# Mutating a minibinder against single-stranded DNA-binding protein

The target is single-stranded DNA-binding protein: MNSVVLIGRLTRDPELRYLPNGGTAVSTFSIAIDKELSREKKQEMESKGQPTADFINIVVWGKQGENCANYLGKGRLVAIQGRIQSRSYDAADGSKRYITEVVADRVQFLDWGDNKSGNTDRSTQSNDFITTDGFHPVDDDDIPF

The starting design is a 63-residue minibinder: MKSDKEIGSELLEMLIRMYRNGASEEEVREAFKRFEKENNVKLDAIFGSDGSMMVEIPDPEDQ

Folding the sequences together gives this model.
Amino acid sequence: MNSVVLIGRLTRDPELRYLPNGGTAVSTFSIAIDKELSREKKQEMESKGQPTADFINIVVWGKQGENCANYLGKGRLVAIQGRIQSRSYDAADGSKRYITEVVADRVQFLDWGDNKSGNTDRSTQSNDFITTDGFHPVDDDDIPF
Amino acid sequence: MKSDKEIGSELLEMLIRMYRNGASEEEVREAFKRFEKENNVKLDAIFGSDGSMMVEIPDPEDQ
């Protein structure tokens, strides 16, 4: 199973779900990788309804998943390390559909706060990169109302 | 010695540091070459037009 590292922005707010038995959290969202295509080629593909970006589905389990749902939103920049997983399902029209997902092992927020352009250059990380859990701890004092 | 998870984690940390330091795509590509040599792996990278990227580390056992 291949390891993967991604850097990109969320295309939508995370969707948070809980499993019925143990209440394990799972969050899902997508990251866009914008294709390096000429303007002419992008316009051609858009006119045919073809996507001009690759969308990578991300699945985050457990506490890390809850943190993603609580702190991430559309347009936020993250770095993700995980593994690629392909799965299929039967659509309502009877056709077989395929989904490629990355099951995240670690998610690092690169845009901290409400800033969409979060290229924050700081001498020290006040929200230290947490290698054990992949997030800074929940229930911190610096969350405003 | 290093597991796939450890290699992926080191790559993540390297990329985060380079991103925060404002590294260019060329500098990232050079760092990938050194990383491949030091860890005896191949990296398959896609660079987005907005600085986004996806890097795959193939499992050596699949080769």

The site consists mostly of β-strands. The binder's second strand pairs with the target's first through backbone hydrogen bonds to target Ser3, Val5 and Ile7. The binder's first helix lies across a nonpolar patch of target Val5, Leu77, Ala79 and Leu110, bordered by Gln81, Arg106 and Gln108, while its first strand meets target Asp34.

All structures and binding changes described here come from computation, not from laboratory measurement. Each step makes a few mutations in the parent, the best binder design so far, and compares the variant with it.

## The helices and their connecting loop

Step 1 combines D4N, K5L and I16S. Binder Asp4 grazes target Ser3, Lys5 rests against target Asp105, and Ile16 covers target Ala79, Gln108 and Leu110. Predicted affinity is about unchanged, so the starting design remains the parent. Ser16 hydrogen-bonds to target Gln108, Asn4 sits more firmly on target Ser3, and Leu5 makes a backbone hydrogen bond to target Gln81. These gains may offset the lost nonpolar packing.

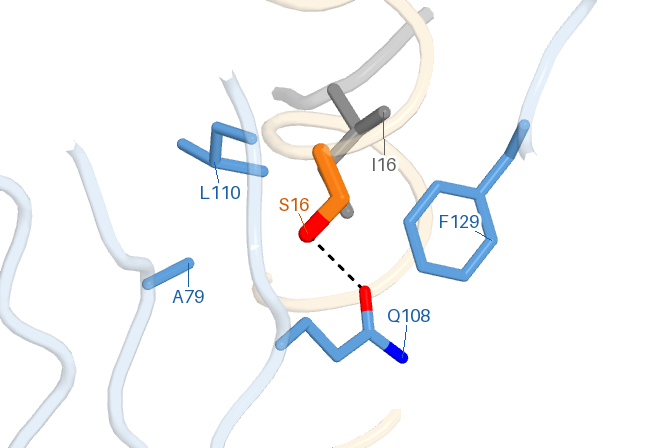
I16S beside target Ala79, Gln108 and Leu110, with the old side chain gray, the new one orange and target residues blue. The close-ups each come from a single predicted structure, whose polar contacts are dashed; only those that persist from model to model count as bonds in the text.

Step 2 introduces G22R in a loop and E26R in the second helix, where neither original residue has a lasting target contact. The variant performs like the parent in silico and is set aside. Neither arginine finds a steady partner, which probably explains why the shift in charge matters so little.

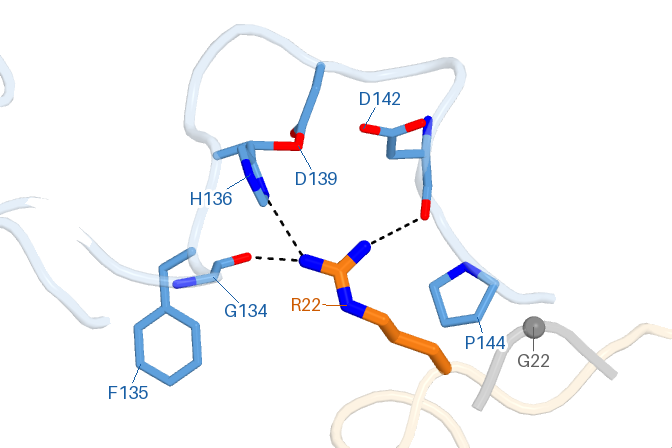
G22R, shown with target Phe135, His136, Asp139 and Asp142.

Step 3 shortens two side chains with I16V and E25D. Binder Ile16 lies on the nonpolar patch, and Glu25 is near the similarly charged target Glu36. Predicted binding holds level, and the parent stays. Val16 keeps target Gln108 and Leu110 but loses Ala79, while Asp25 is clear of target Glu36. Either the reduced packing and reduced repulsion cancel, or neither matters much.

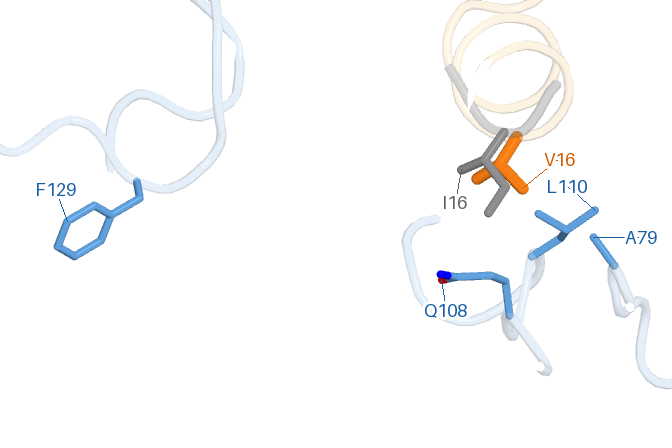
I16V beside target Ala79, Gln108 and Leu110.

## The strands and the neighboring helix face

Step 4 pairs S9L with E56K. Binder Ser9 brushes target Gln81 and Arg106, and Glu56 leans on target Ile84. The variant is predicted to bind about as well as the parent and is not kept. Leu9 packs against target Gln81 and Arg106, but binder Glu13 loses its salt bridge to that arginine, possibly an even trade. Lys56 still reaches target Ile84.

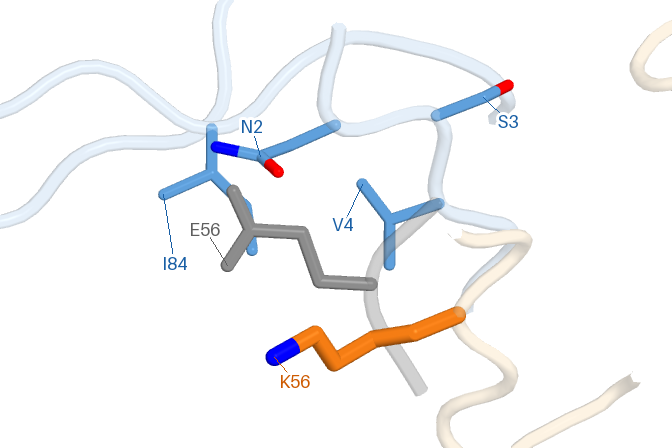
E56K with target Asn2, Ser3, Val4 and Ile84.

Step 5 makes I16L, S49E and D59S. Binder Ile16 sits on the nonpolar patch, Ser49 hydrogen-bonds to target Asp34 through backbone and side chain, and Asp59 has a backbone hydrogen bond to target Asn2. Predicted affinity hardly moves, leaving the parent in place. Glu49 gives up those bonds and puts a like charge near target Asp34, but a salt bridge to target Lys42 may compensate. Leu16 retains only target Gln108, and Ser59 preserves the backbone bond.

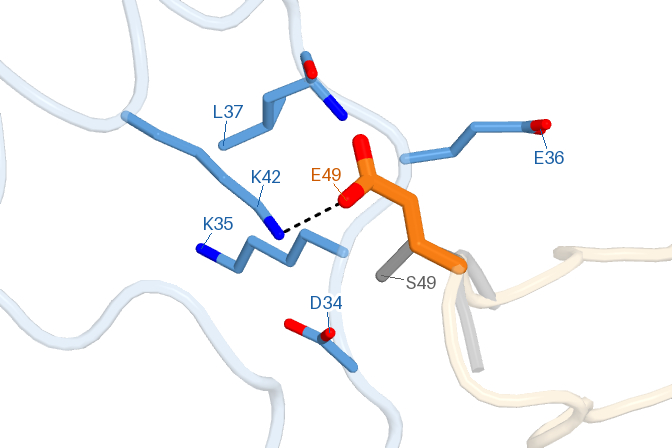
S49E among target Asp34, Lys35, Glu36 and Lys42.

Step 6 brings together G48Q, S49Y and M54D. Binder Gly48 skims target Ile33, Asp34 and Glu36, Ser49 bonds to target Asp34, and Met54 nestles among target Val4, Leu6 and Ile56. The variant underperforms severely in silico and is discarded. It cannot be placed reliably on the target, so its contacts are unknown. Burying a charged aspartate among nonpolar side chains is a plausible cause, though the other mutations may contribute.

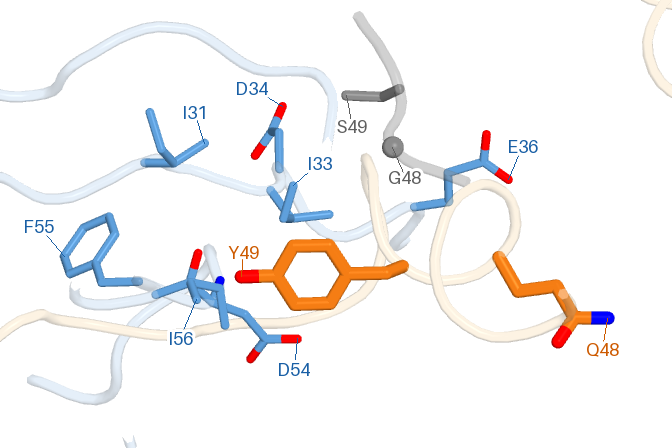
S49Y and G48Q laid onto the parent's pose, near target Ile33, Asp34 and Glu36.

Step 7 adds aromatic rings with L12F and M54F. Binder Leu12 contacts target Val5, Ala79, Gln81 and Arg106, while Met54 contacts target Val4, Leu6 and Ile56. The computed result is a tie, and the parent stands. Both phenylalanines keep the old partners, and Phe12 adds target Ile80. Both sites appear to have room for a ring without rewarding it.

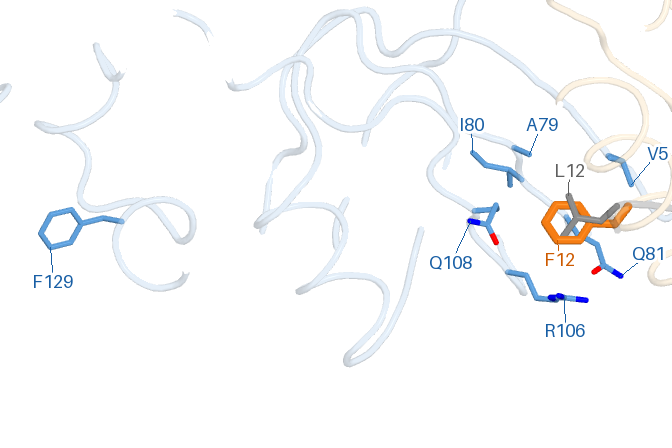
L12F against target Val5, Ala79, Ile80, Gln81 and Arg106.

Step 8 tests L12A, D50H and M53A. Binder Leu12 spans the target strands around Ala79, Asp50 lightly meets target Asp34, and Met53 both packs against and pairs backbones with target Ile7. Predicted affinity decreases sharply, and the mutations are dropped. No dependable bound arrangement emerges. Trimming two nonpolar side chains probably removes support from helix and strand at once, but the individual effects cannot be separated.

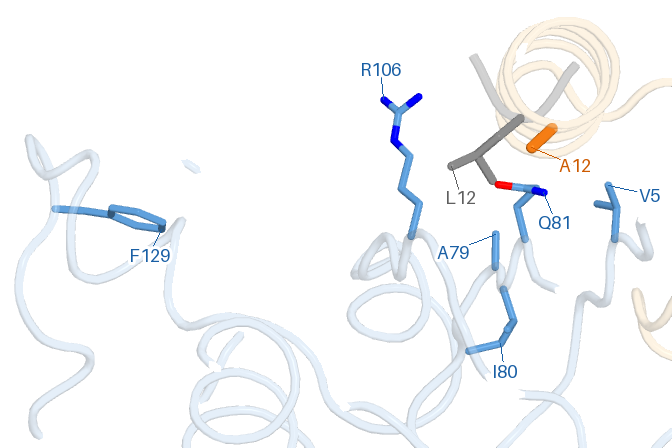
L12A with target Val5, Ala79, Gln81 and Arg106.

## The nonpolar patches and their polar rim

Step 9 applies Y19F and R20A. Binder Tyr19 lies against target Leu77 and Leu110, and Arg20 makes glancing contact with target Gln108, Phe109 and Leu110. The variant matches the parent in silico and is not adopted. Phe19 holds both leucines, while Ala20 has no stable contact, suggesting that the hydroxyl and the arginine are dispensable.

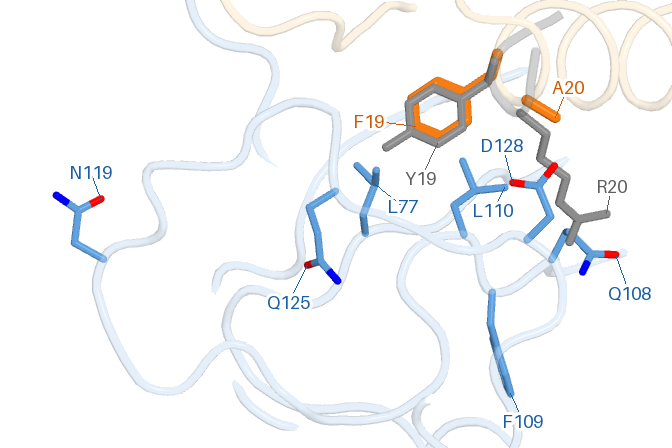
Y19F and R20A near target Leu77, Gln108, Phe109 and Leu110.

Step 10 repeats Y19F, at the same target leucines, alongside M54A, which cuts back the side chain touching target Val4, Leu6 and Ile56. Predicted binding is similar, so the parent is retained. Phe19 packs as before, and Ala54 only grazes its surroundings. Filling this pocket seems optional, so any harm from M54D in step 6 more likely came from charge than from lost bulk.

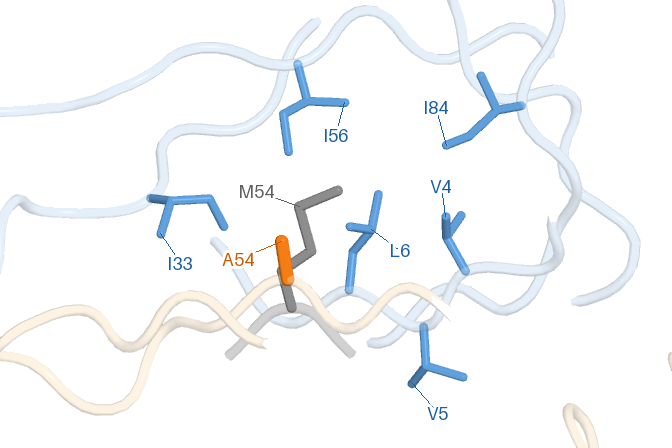
M54A facing target Val4, Leu6, Ile33 and Ile56.

Step 11 uses L12M and E13D. Binder Leu12 rests on target Val5, Ala79, Gln81 and Arg106, and Glu13 forms a salt bridge with that arginine. There is no appreciable change in predicted affinity, and no new parent. Met12 additionally reaches target Ile80 and Gln108, and Asp13 maintains the bridge. Both replacements apparently preserve the relevant chemistry.

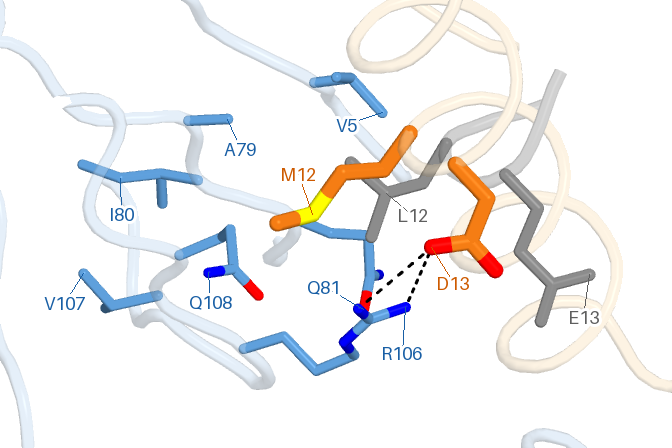
L12M and E13D beside target Ala79, Gln81, Arg106 and Gln108.

Step 12 combines D4T, L12F and S49W. Binder Asp4 just reaches target Ser3, Leu12 occupies the nonpolar patch, and Ser49 bonds to target Asp34. The variant is on a par with the parent in silico and is left behind. Trp49 keeps the backbone pairing, lies along target Asp34 and Glu36, and hydrogen-bonds to the backbone of target Lys35. Phe12 again adds target Ile80, while Thr4 stays marginal. Extra contacts evidently need not strengthen predicted binding.

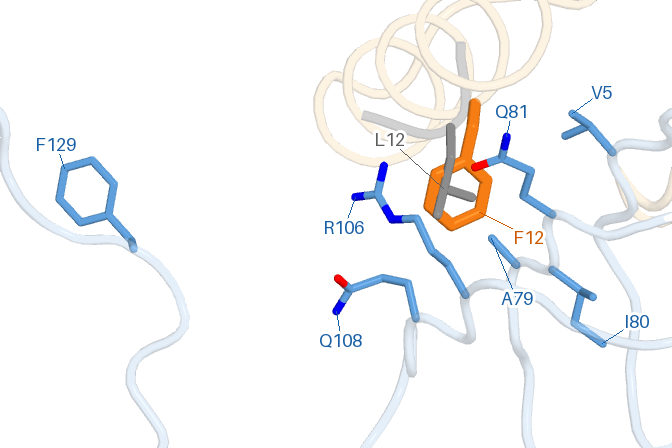
L12F surrounded by target Val5, Ala79, Ile80 and Arg106.

## Along the paired strands

Step 13 makes S52P and D59A. Binder Ser52, in the second strand, touches target Ile33, and Asp59 has its backbone bond to target Asn2. The variant is predicted to bind far worse and is rejected. Its position on the target is uncertain. Proline is the likelier cause, since it lacks an amide hydrogen and can distort a strand, whereas position 59 accepted serine in step 5.

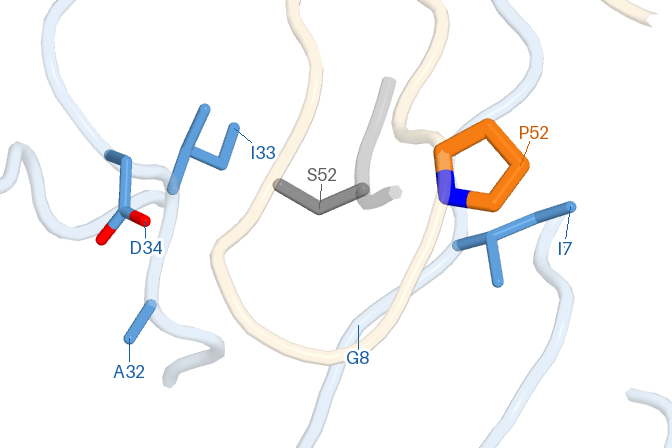
S52P near target Ile7, Ala32, Ile33 and Asp34.

Step 14 pairs E25S with S49K. Binder Glu25 sits close to target Glu36, and Ser49 hydrogen-bonds to target Asp34. Predicted affinity stays about the same, and neither mutation is kept. Ser25 loses touch with the target, while Lys49 keeps the backbone bond and lies against target Asp34 and Glu36 without a salt bridge. Position 49 seems fairly indifferent to charge.

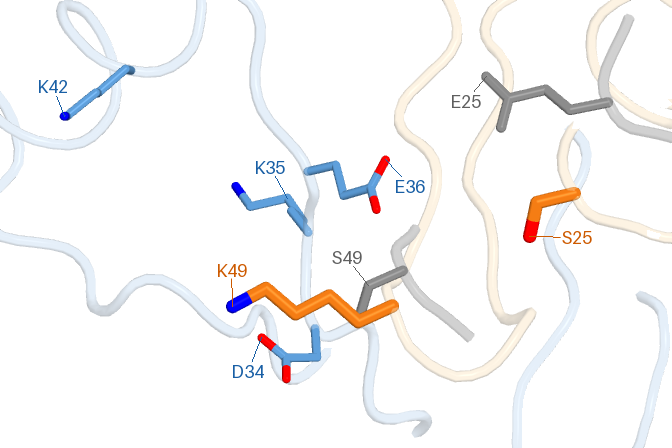
S49K and E25S with target Asp34, Lys35, Glu36 and Lys42.

Step 15 introduces E56R and P58L. Binder Glu56 rests on target Ile84, and Pro58 brushes target Asn2. The variant outperforms the parent in silico and replaces it. Arg56 keeps target Ile84, Leu58 grazes target Met1, and binder Asp4, Ile7 and Ile57 now pack around that methionine. Removing proline may let the strand end settle against the target's N-terminus. The tie with E56K in step 4 argues against charge alone, but neither mutation is isolated.

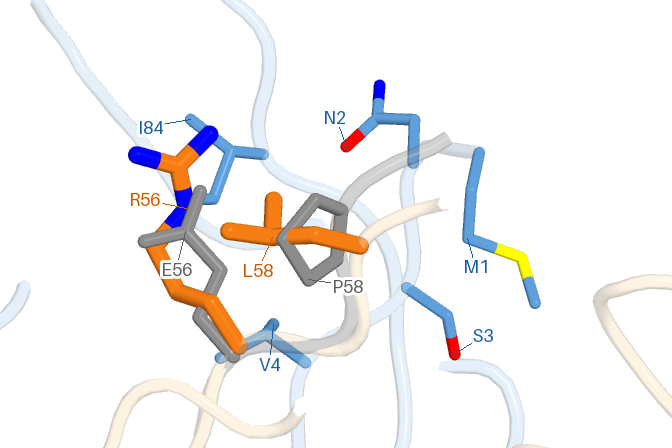
E56R and P58L beside target Met1, Asn2, Val4 and Ile84.

Step 16 adds Y19F and S52Q to this parent. Binder Tyr19 contacts target Leu77 and Leu110, while Ser52 touches target Ile33 and hydrogen-bonds to the backbone of target Asp34. Predicted affinity increases, and both mutations carry forward. Gln52 keeps those contacts and gains packing and another hydrogen bond with target Asp34, as binder Ser49 gives one up. Phe19 keeps its partners and featured in two earlier ties, so glutamine's longer reach is the likelier explanation.

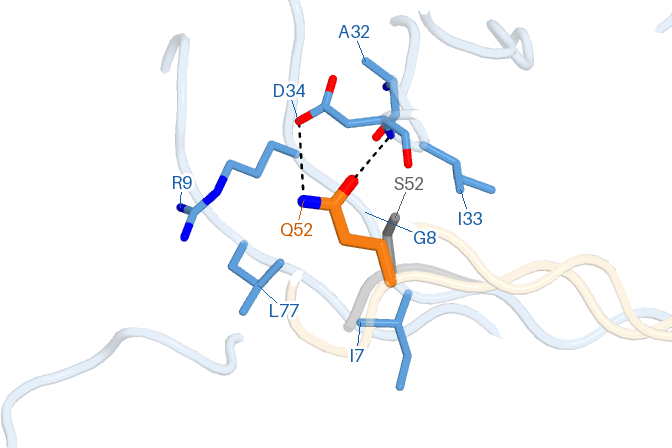
S52Q with target Arg9, Ala32, Ile33 and Asp34.

Step 17 tries A23R, M54A and D62E. Binder Ala23 and Asp62 are loop residues without persistent target contacts, and Met54 sits among target Val4, Leu6 and Ile56. The variant is predicted to bind better and becomes the parent. Arg23 and Glu62 remain unengaged, and Ala54 only skims the pocket. The contacts do not explain the gain, particularly as M54A was part of a tie in step 10.

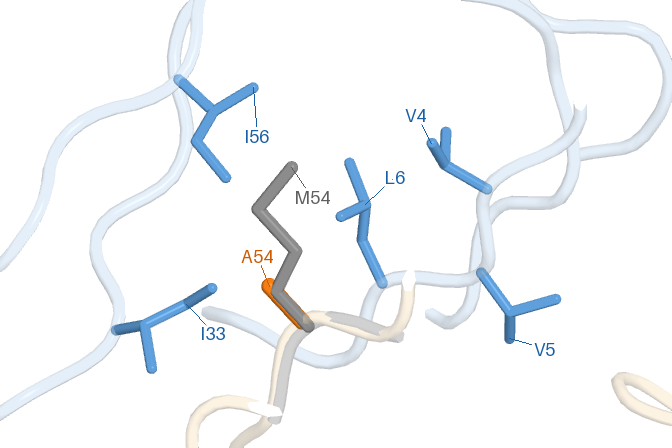
M54A opposite target Val4, Val5, Leu6 and Ile56.

## The contact face of the first helix

Step 18 enlarges adjacent residues with L11F and L12F. Both binder leucines touch target Val5, and Leu12 also meets target Ala79, Ile80, Gln81 and Arg106. The variant underperforms in silico, so the leucines stay. The rings keep these contacts and Phe12 adds target Gln108, but binder Lys5 loses target Asp105 and binder Ile16 loses target Leu110. Since the starting design tolerated L12F, Phe11 or the two rings together may be shifting the helix.

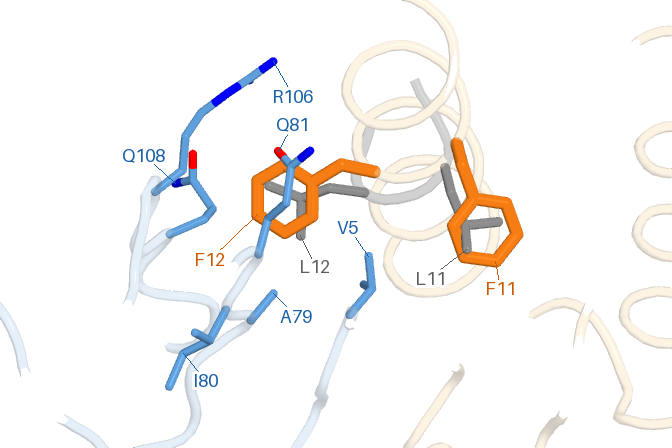
L11F and L12F over target Val5, Ala79, Gln81 and Arg106.

Step 19 makes E13P and F19R. Binder Glu13 has its salt bridge to target Arg106, and Phe19 covers target Leu77 and Leu110. Predicted binding is essentially unchanged, and the parent is kept. Pro13 loses the bridge, and Arg19 moves to target Ile7, near the like charge of target Arg9. A new salt bridge from binder Asp50 to target Arg9 may compensate, though the contacts leave the tolerance of a helical proline unexplained.

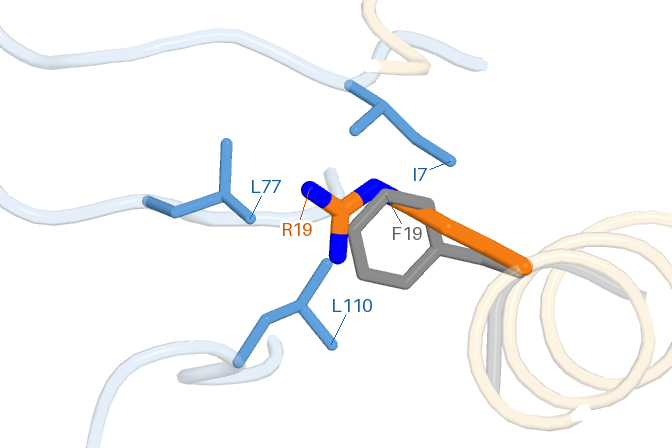
F19R with target Ile7, Leu77 and Leu110.

## The whole interface

The best design comes from step 17 and carries Y19F, A23R, S52Q, M54A, E56R, P58L and D62E. It is predicted to bind far better than the starting design, and its interface is modelled with confidence.

Its sequence is: MKSDKEIGSELLEMLIRMFRNGRSEEEVREAFKRFEKENNVKLDAIFGSDGQMAVRILDPEEQ

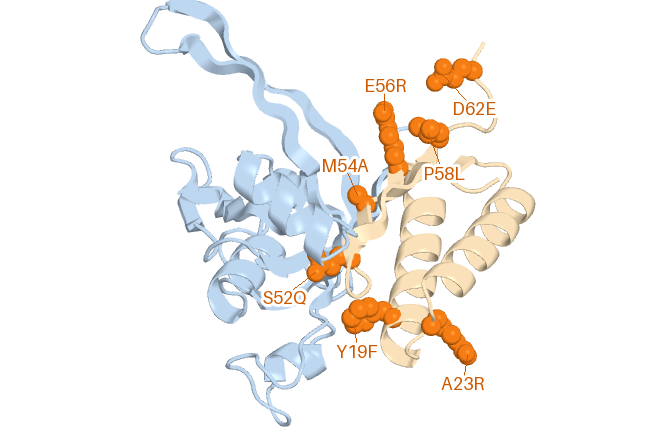
The final complex, with the target pale blue, the binder pale orange and side chains that differ from the start as orange spheres.

The predictions favor a binder that extends the target's sheet, with Met53, Val55 and Ile57 pairing backbones with target Ile7, Val5 and Ser3. At one end of this strand, they favor a long polar side chain, Gln52, that hydrogen-bonds to target Asp34. At the other, they favor Arg56 and Leu58 together, accompanied by packing around target Met1.

On the helix, the favored design uses leucines at 11 and 12, with Ile16 and Phe19 continuing the nonpolar face. Position 12 also accepts methionine or phenylalanine. Positions 13, 16, 19 and 49 tolerate varied chemistry, and position 54 takes nonpolar residues from alanine to phenylalanine.

The predictions suggest avoiding proline at binder position 52, a negative charge at 54, truncation of both Leu12 and Met53, and adjacent aromatic rings at 11 and 12. Each of these warnings is inferred from mutations made in combination.